# Mutating a nanobody against a RelE/ParE family toxin

The target was a type II toxin-antitoxin system RelE/ParE family toxin from Bacteroidota.

Target sequence: MIVSFGHKGLKSFFEKGDSKRLNSSHVEKIRNILARLSSAKDLRDMNYPGSNLHPLKKPPFRGFYSVNVSGNYRIVFRFENGDAYDVDYLDTH

Starting nanobody, numbered sequentially along the chain: QVQLVESGGALVQPGGSLRLSCAASGFTVDEYSMRWYRQAPGKEREWVAGMFADGGRTSYEDSVKGRFTISRDDARNTVYLQMNSLKPEDTAVYYCNVNVRRNYWGQGTQVTVSS

The predicted pose of the binder on its target:
């Protein structure tokens, strides 16, 4: 279950389908990522083809995981006991 | 449209205090995680403190824990960094940061701690 967001654009999209605060070319990919994350029971559920799931080692995201959206964009999150926290949408450049 | 403007940087003596401000426009400061970074001359920019959007949970780099406090004023749409017990190694340009559709930075504000 997704418990919290670091980004209102993701929250509005997940809760209300409002994509206006997301890059339009990423909307379908983000929809699929959030659906997987919401239903994930185990972190391994996020290790699907093309996700490039990996832990982040540097602050401020130490203890977070990352999956690819497109290009330099990522969805990052903490994951504990089947719940996702502080889910965020980042431009890493 | 998104804009961040830092202010409050000054010259202070070791042991002194400063409060930095980050005035935001184009979004409200409770909608996105807000972060402070700093960059000393010849060094890479490093993260200092952060405040998460949901719940306002805060986190700090180890060397500033207990001395620095991040806070926000939703009515003024401003994020603050209260810096206490300042040391010479805190000398840097301090930057405010947010990710919305992309990564945004302010111009920075200079903090100099000098005996």
């Amino acid at each position: 279950m997704i418990v919290s967001f670091g980004h209102k654009g993701l929250k509005s999209f997940f809760e209300k389908g409002d994509s206006k605060r997301l890059n339009s070319s990423h909307v379908e990919k983000i929809r699929n990522i959030l659906a997987r994350l919401s239903s994930a029971k185990d972190l391994r559920d996020m290790n699907y083809p093309g996700s490039n799931l990996h832990p982040l080692k540097k602050p401020p995201f130490r203890g977070f995981y990352s999956v690819n959206v497109s290009g330099n964009y990522r969805i990052v999150f903490r994951f504990e006991n089947g719940d996702a926290y502080d889910v965020d949408y980042l431009d890493t450049h | 449209q998104v804009q961040l403007v830092e202010s409050g940087g000054a010259l202070v003596q070791p042991g002194g205090s400063l409060r930095l401000s980050c005035a935001a426009s184009g979004f409200t400061v409770d909608e996105y995680s807000m972060r402070w970074y700093r960059q000393a001359p010849g060094k890479e920019r490093e993260w200092v403190a952060g405040m998460f959007a949901d719940g306002g949970r805060t986190s700090y780099e180890d060397s500033v824990k207990g001395r620095f406090t991040i806070s926000r004023d939703d009515a003024r749409n401003t994020v603050y960094l209260q810096m206490n017990s300042l040391k010479p190694e805190d000398t840097a340009v301090y930057y405010c940061n947010v990710n919305v559709r992309r990564n945004y930075w302010g111009q920075g504000t200079q903090v100099t701690v000098s005996s």

Every structure and outcome here reflects how a structure prediction model saw the interface, and none was measured in a lab.

## R102V

Replacing the CDR3 arginine at 102 with valine underperformed the starting design in silico. R102 had rested against target D91, whereas the valine design could not be placed on the target with confidence. A short, branched side chain may be a poor substitute for a long, positive one beside an aspartate.

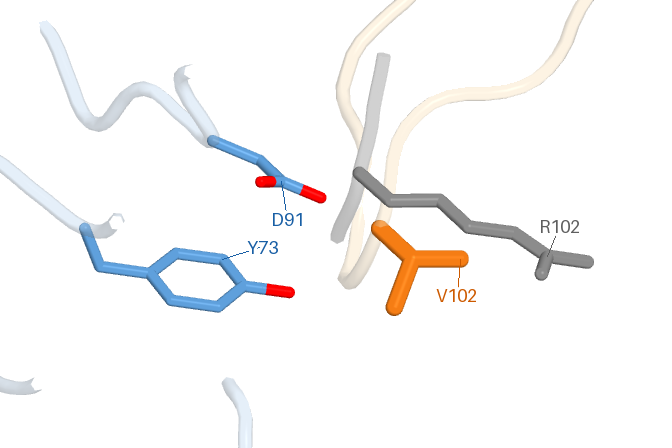
R102V near target Y73 and D91, with the old side chain gray, the new one orange and target residues blue. These views use one predicted model apiece and draw its polar contacts as dashes; the text goes by what most predictions agree on, which may be fewer bonds.

## V100L

The CDR3 mutation V100L came out about level in the prediction, so the starting design remained the baseline. Both residues hydrogen-bonded to target H7 through their backbone, which may be why a modestly larger aliphatic side chain made little difference.

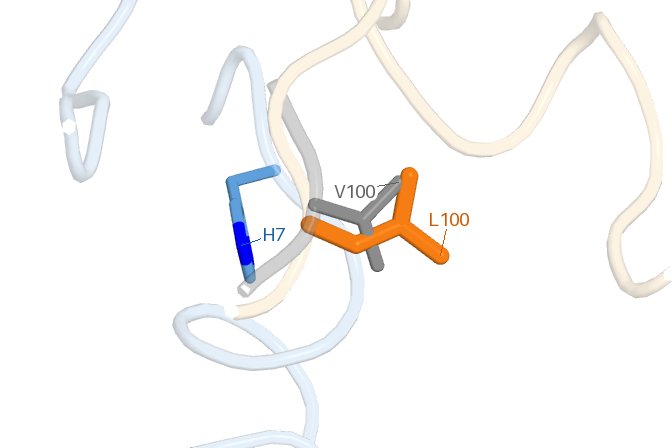
V100L beside target H7.

## A53E

With A53E in CDR2, the design was expected to be a much weaker binder. Alanine had sat against target G6, and glutamate left the model without a reliable binding arrangement. A carboxylate may be costly to hold against this stretch of target backbone, though there were no dependable new contacts to confirm that.

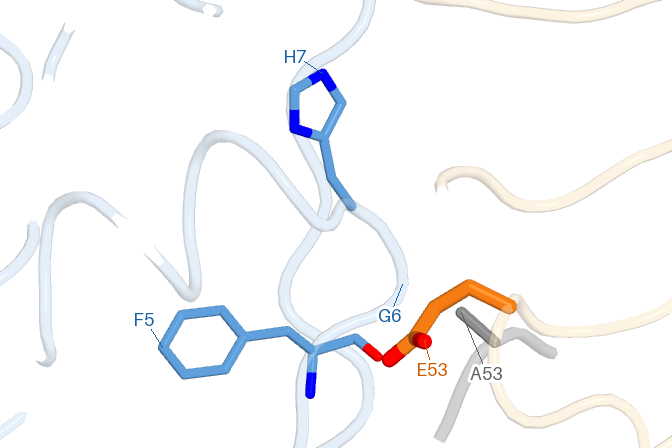
A53E with target F5, G6 and H7.

## V100Y

Tyrosine at binder position 100 came out far behind the baseline. Valine's backbone had bonded to target H7, but the V100Y complex had no trustworthy geometry. Since leucine was tolerated, the likely problem was fitting a large, rigid ring into this part of the interface.

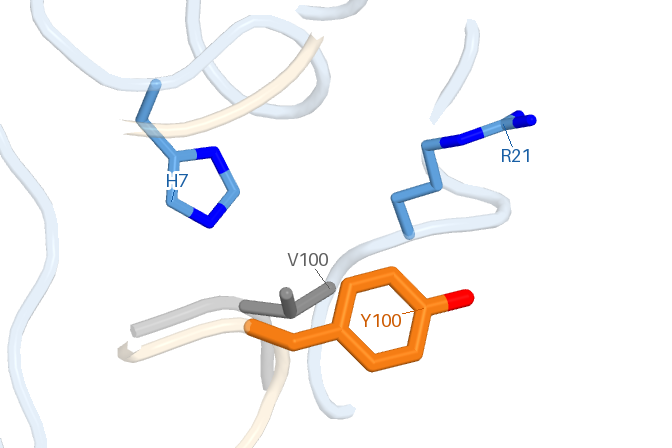
V100Y near target H7 and R21.

## N99L

The predicted effect of N99L in CDR3 was negative. Asparagine had touched target L90 and hydrogen-bonded to the backbone of target D91. Leucine lay against target Y89, L90 and D91, but its side chain could not form that bond. The wider contact apparently did not repay the loss of a well-placed amide.

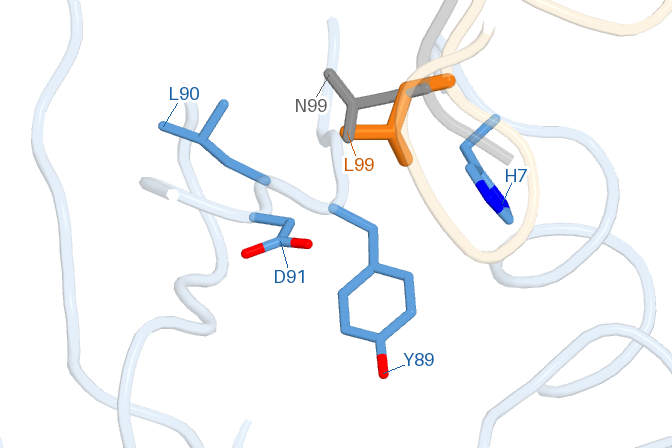
N99L among target H7, Y89, L90 and D91.

## A53R

A53R outperformed the starting design in silico and became the baseline. Where alanine had reached only target G6, arginine lay along G6, H7 and K8 and hydrogen-bonded to the backbone of target F5. Elsewhere, target R21 gained a hydrogen bond from the backbone of binder G26 and a contact with binder V100. Binder S33 lost its hydrogen bonds to target G6, and binder D54 lost contact with target S4.

Arginine can donate a hydrogen bond to a backbone carbonyl and glutamate normally cannot, which could explain their opposite outcomes. Judging only by the positive charge of target K8 would have suggested the reverse.

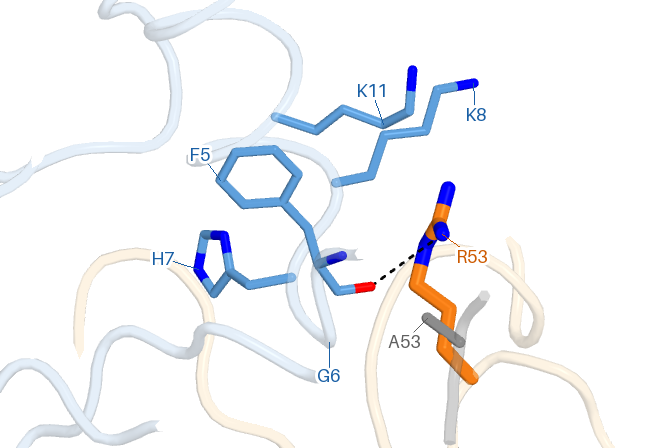
A53R alongside target F5, G6, H7, K8 and K11.

## Y32F

Added to A53R, the CDR1 mutation Y32F was predicted to stabilize the complex and was carried forward. Tyrosine had contacted target H7, while phenylalanine contacted both H7 and R21. The design also regained a salt bridge between binder E31 and target R21 that had been present at the start. Removing the hydroxyl may have let the ring settle more comfortably against these two side chains.

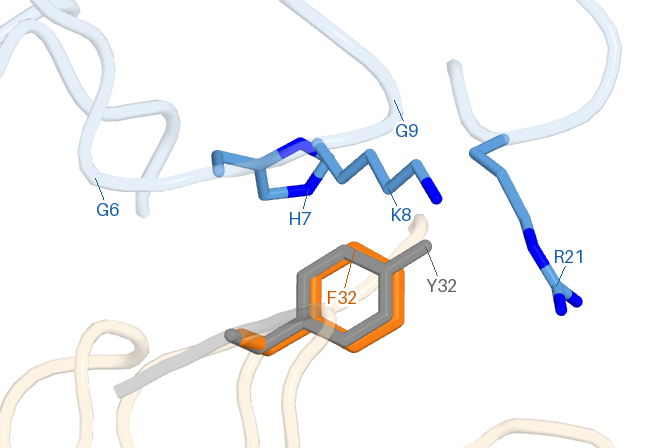
Y32F with target G6, H7, K8, G9 and R21.

## R57F

R57F in CDR2 fell far behind the new baseline in the prediction. Arginine had formed a salt bridge with target D86 while lying near the like charge of target R78. Phenylalanine found no consistent contact with the target, which suggests that the salt bridge was worth more than any relief from repulsion.

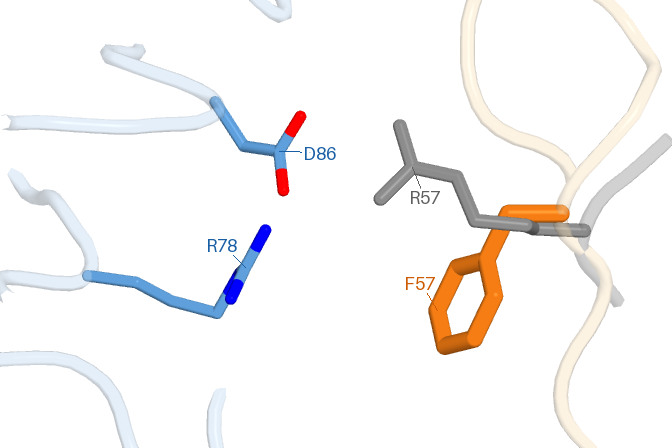
R57F near target R78 and D86.

## F32L

Changing the binder's F32 to leucine was predicted to destabilize the complex severely. The ring had leaned on target H7 and R21, and without it the model could not settle on a convincing complex. Both tyrosine and phenylalanine had supported a defined interface, so a flat aromatic face probably suited the histidine and arginine better than a branched aliphatic group.

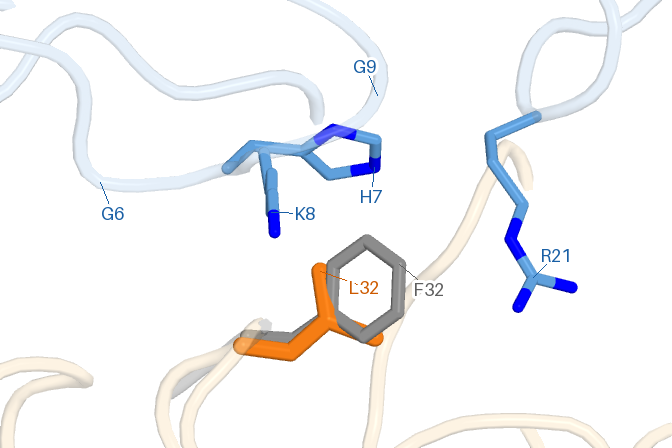
F32L laid onto the earlier design's pose, with target G6, H7, K8, G9 and R21.

## S33A

The predicted effect of S33A in CDR1 was neutral, and the baseline kept its serine. Both residues only grazed target G6 and D88. The hydrogen bonds of binder S33 had already disappeared with A53R, so its hydroxyl probably had little left to contribute.

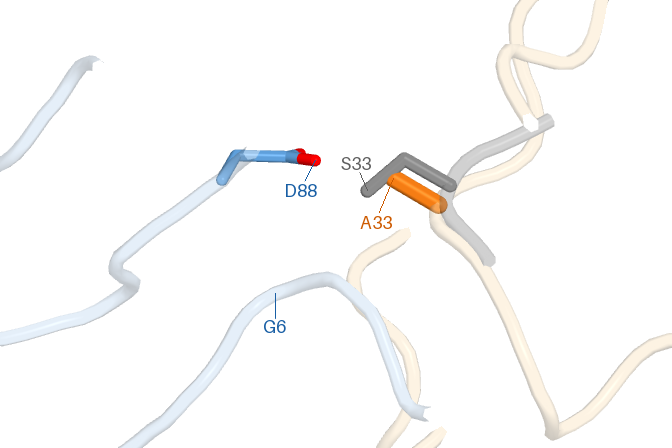
S33A beside target G6 and D88.

## F27P

The design carrying F27P in CDR1 underperformed by a wide margin in silico. Phenylalanine had only brushed target R21, and proline made no lasting target contact. The backbone hydrogen bond from binder G26 to target R21 also vanished, and binder R101 no longer held its charge near that arginine. Proline may have distorted the loop, or the ring may have supported it from within.

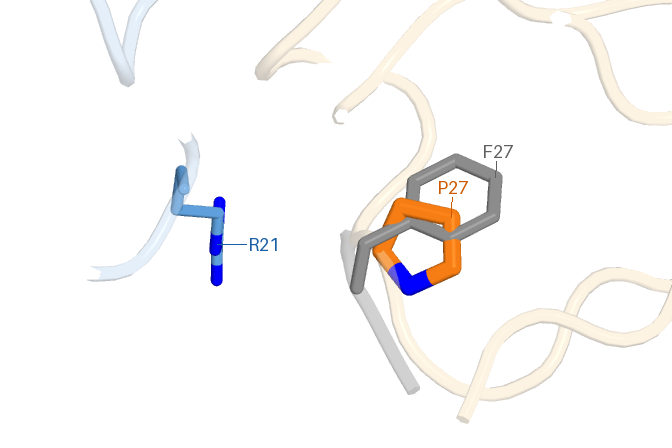
F27P near target R21.

## R102M

Methionine at binder position 102 was expected to give a weaker binder than the baseline. It rested against target D91 just as arginine had, so the contacts alone did not explain the result. With valine also unfavorable, a reasonable inference is that positive charge near D91 helped, even without a modelled salt bridge.

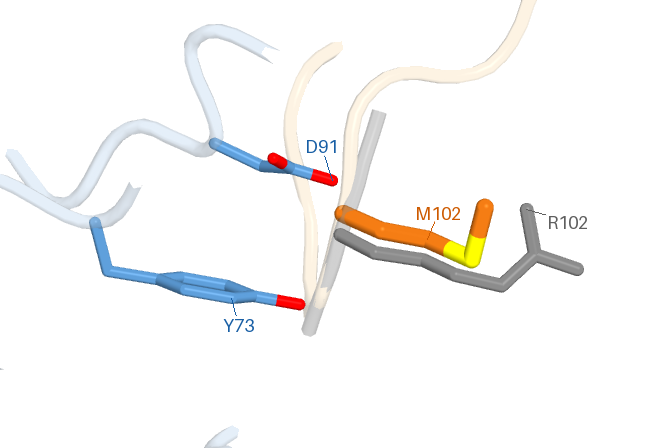
R102M with target Y73 and D91.

## E31D

E31D in CDR1 came out behind in the prediction. Aspartate kept both the backbone hydrogen bond and the close contact with target K8, but its salt bridge went to K8 instead of target R21. Binder R53 now sat near the like charge of target K8, and binder F52 lost contact with target D86. Glutamate's extra methylene may have been needed to reach R21 without disturbing these neighbors.

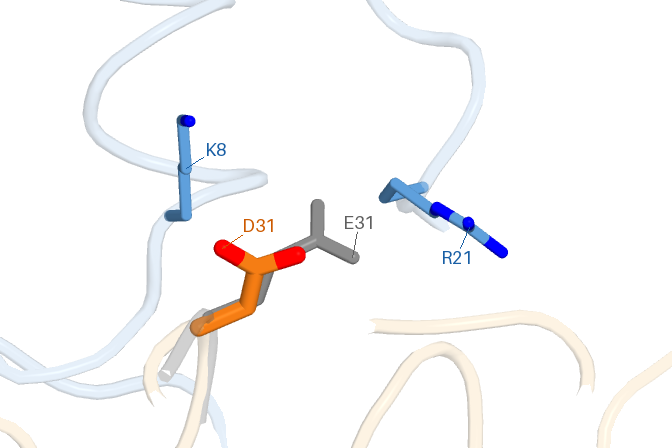
E31D near target K8 and R21.

## N103L

In CDR3, N103L had a negative predicted effect. Leucine preserved the backbone hydrogen bond and the contact with target D91, but lost asparagine's hydrogen bond to the backbone of target H93. As at binder position 99, a hydrophobic group of similar size seemed unable to replace an amide that bonded to the target's main chain.

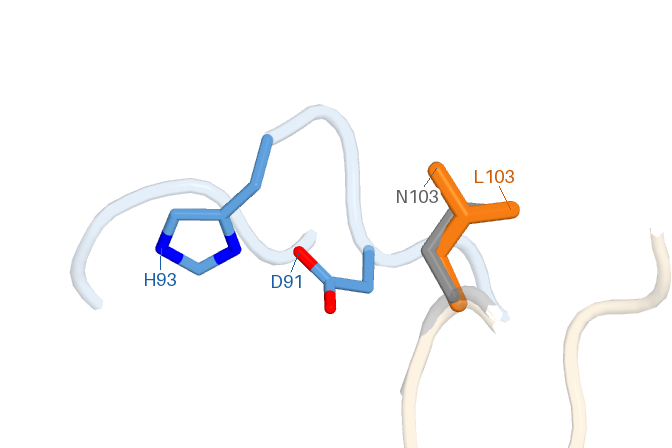
N103L beside target D91 and H93.

## R57E

Reversing the binder's charge with R57E was predicted to destabilize the complex greatly. The salt bridge to target D86 gave way to two neighboring negative charges, and binder R53 lost its hydrogen bond to the backbone of target F5. Glutamate formed no compensating bridge with target R78. Together with R57F, this pointed to D86 as the partner that mattered here.

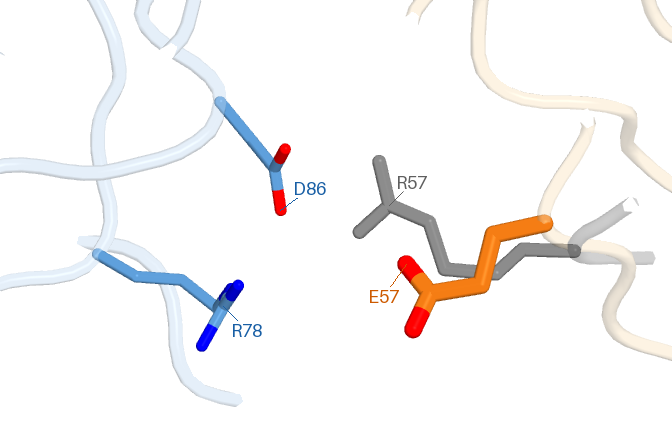
R57E with target R78 and D86.

## S33N

S33N came out ahead in the prediction and joined the baseline. Serine had been at the edge of contact with target G6 and D88, whereas asparagine sat against G6 and hydrogen-bonded to D88. Alanine had made no appreciable difference, so the gain probably came from a polar side chain long enough to reach the carboxylate.

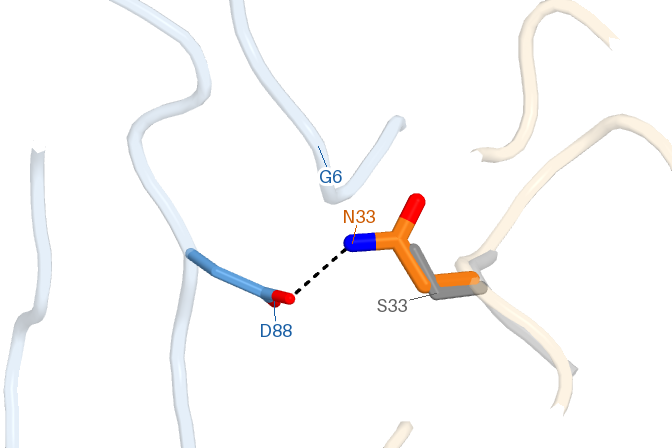
S33N beside target G6 and D88.

## A53R, Y32F and S33N together

The best design carried A53R, Y32F and S33N. It was expected to be a much stronger binder than the starting nanobody, and its interface was modelled with confidence.

Final sequence: QVQLVESGGALVQPGGSLRLSCAASGFTVDEFNMRWYRQAPGKEREWVAGMFRDGGRTSYEDSVKGRFTISRDDARNTVYLQMNSLKPEDTAVYYCNVNVRRNYWGQGTQVTVSS

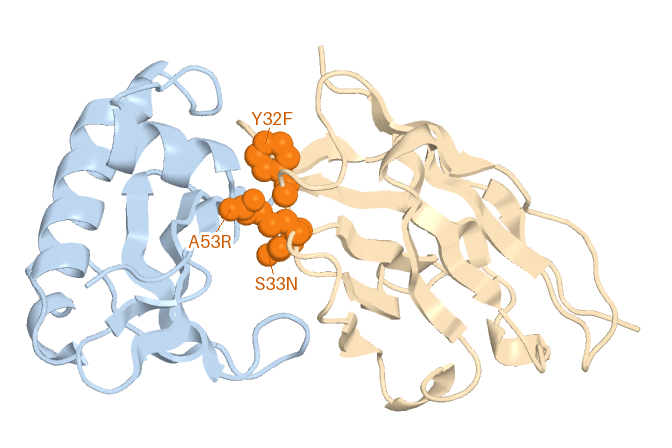
The whole final complex, with the target pale blue, the binder pale orange and the side chains changed by Y32F, S33N and A53R as orange spheres.

## What the predictions favor against this toxin

Along the target's F5 to K8 segment and at R21, the predictions favored a binder with arginine at 53 to bond to the target backbone, phenylalanine at 32 against H7 and R21, and glutamate at 31 to reach R21. The target's acidic residues were best matched by positive or amide side chains: binder R57 at D86, N33 at D88 and R102 at D91. Binder N99 and N103 supplied hydrogen bonds to the backbone of the target's C-terminal end. Binder R35, W47, F52 and R101 also contacted the target, but were never varied.

The largest predicted penalties came from replacing R57 with phenylalanine or glutamate, or from placing glutamate at 53, leucine at 32, proline at 27 or tyrosine at 100, where valine and leucine did about equally well. The predictions also argued against shortening E31 or trading N99, R102 or N103 for hydrophobic residues, even when the replacement still touched the target.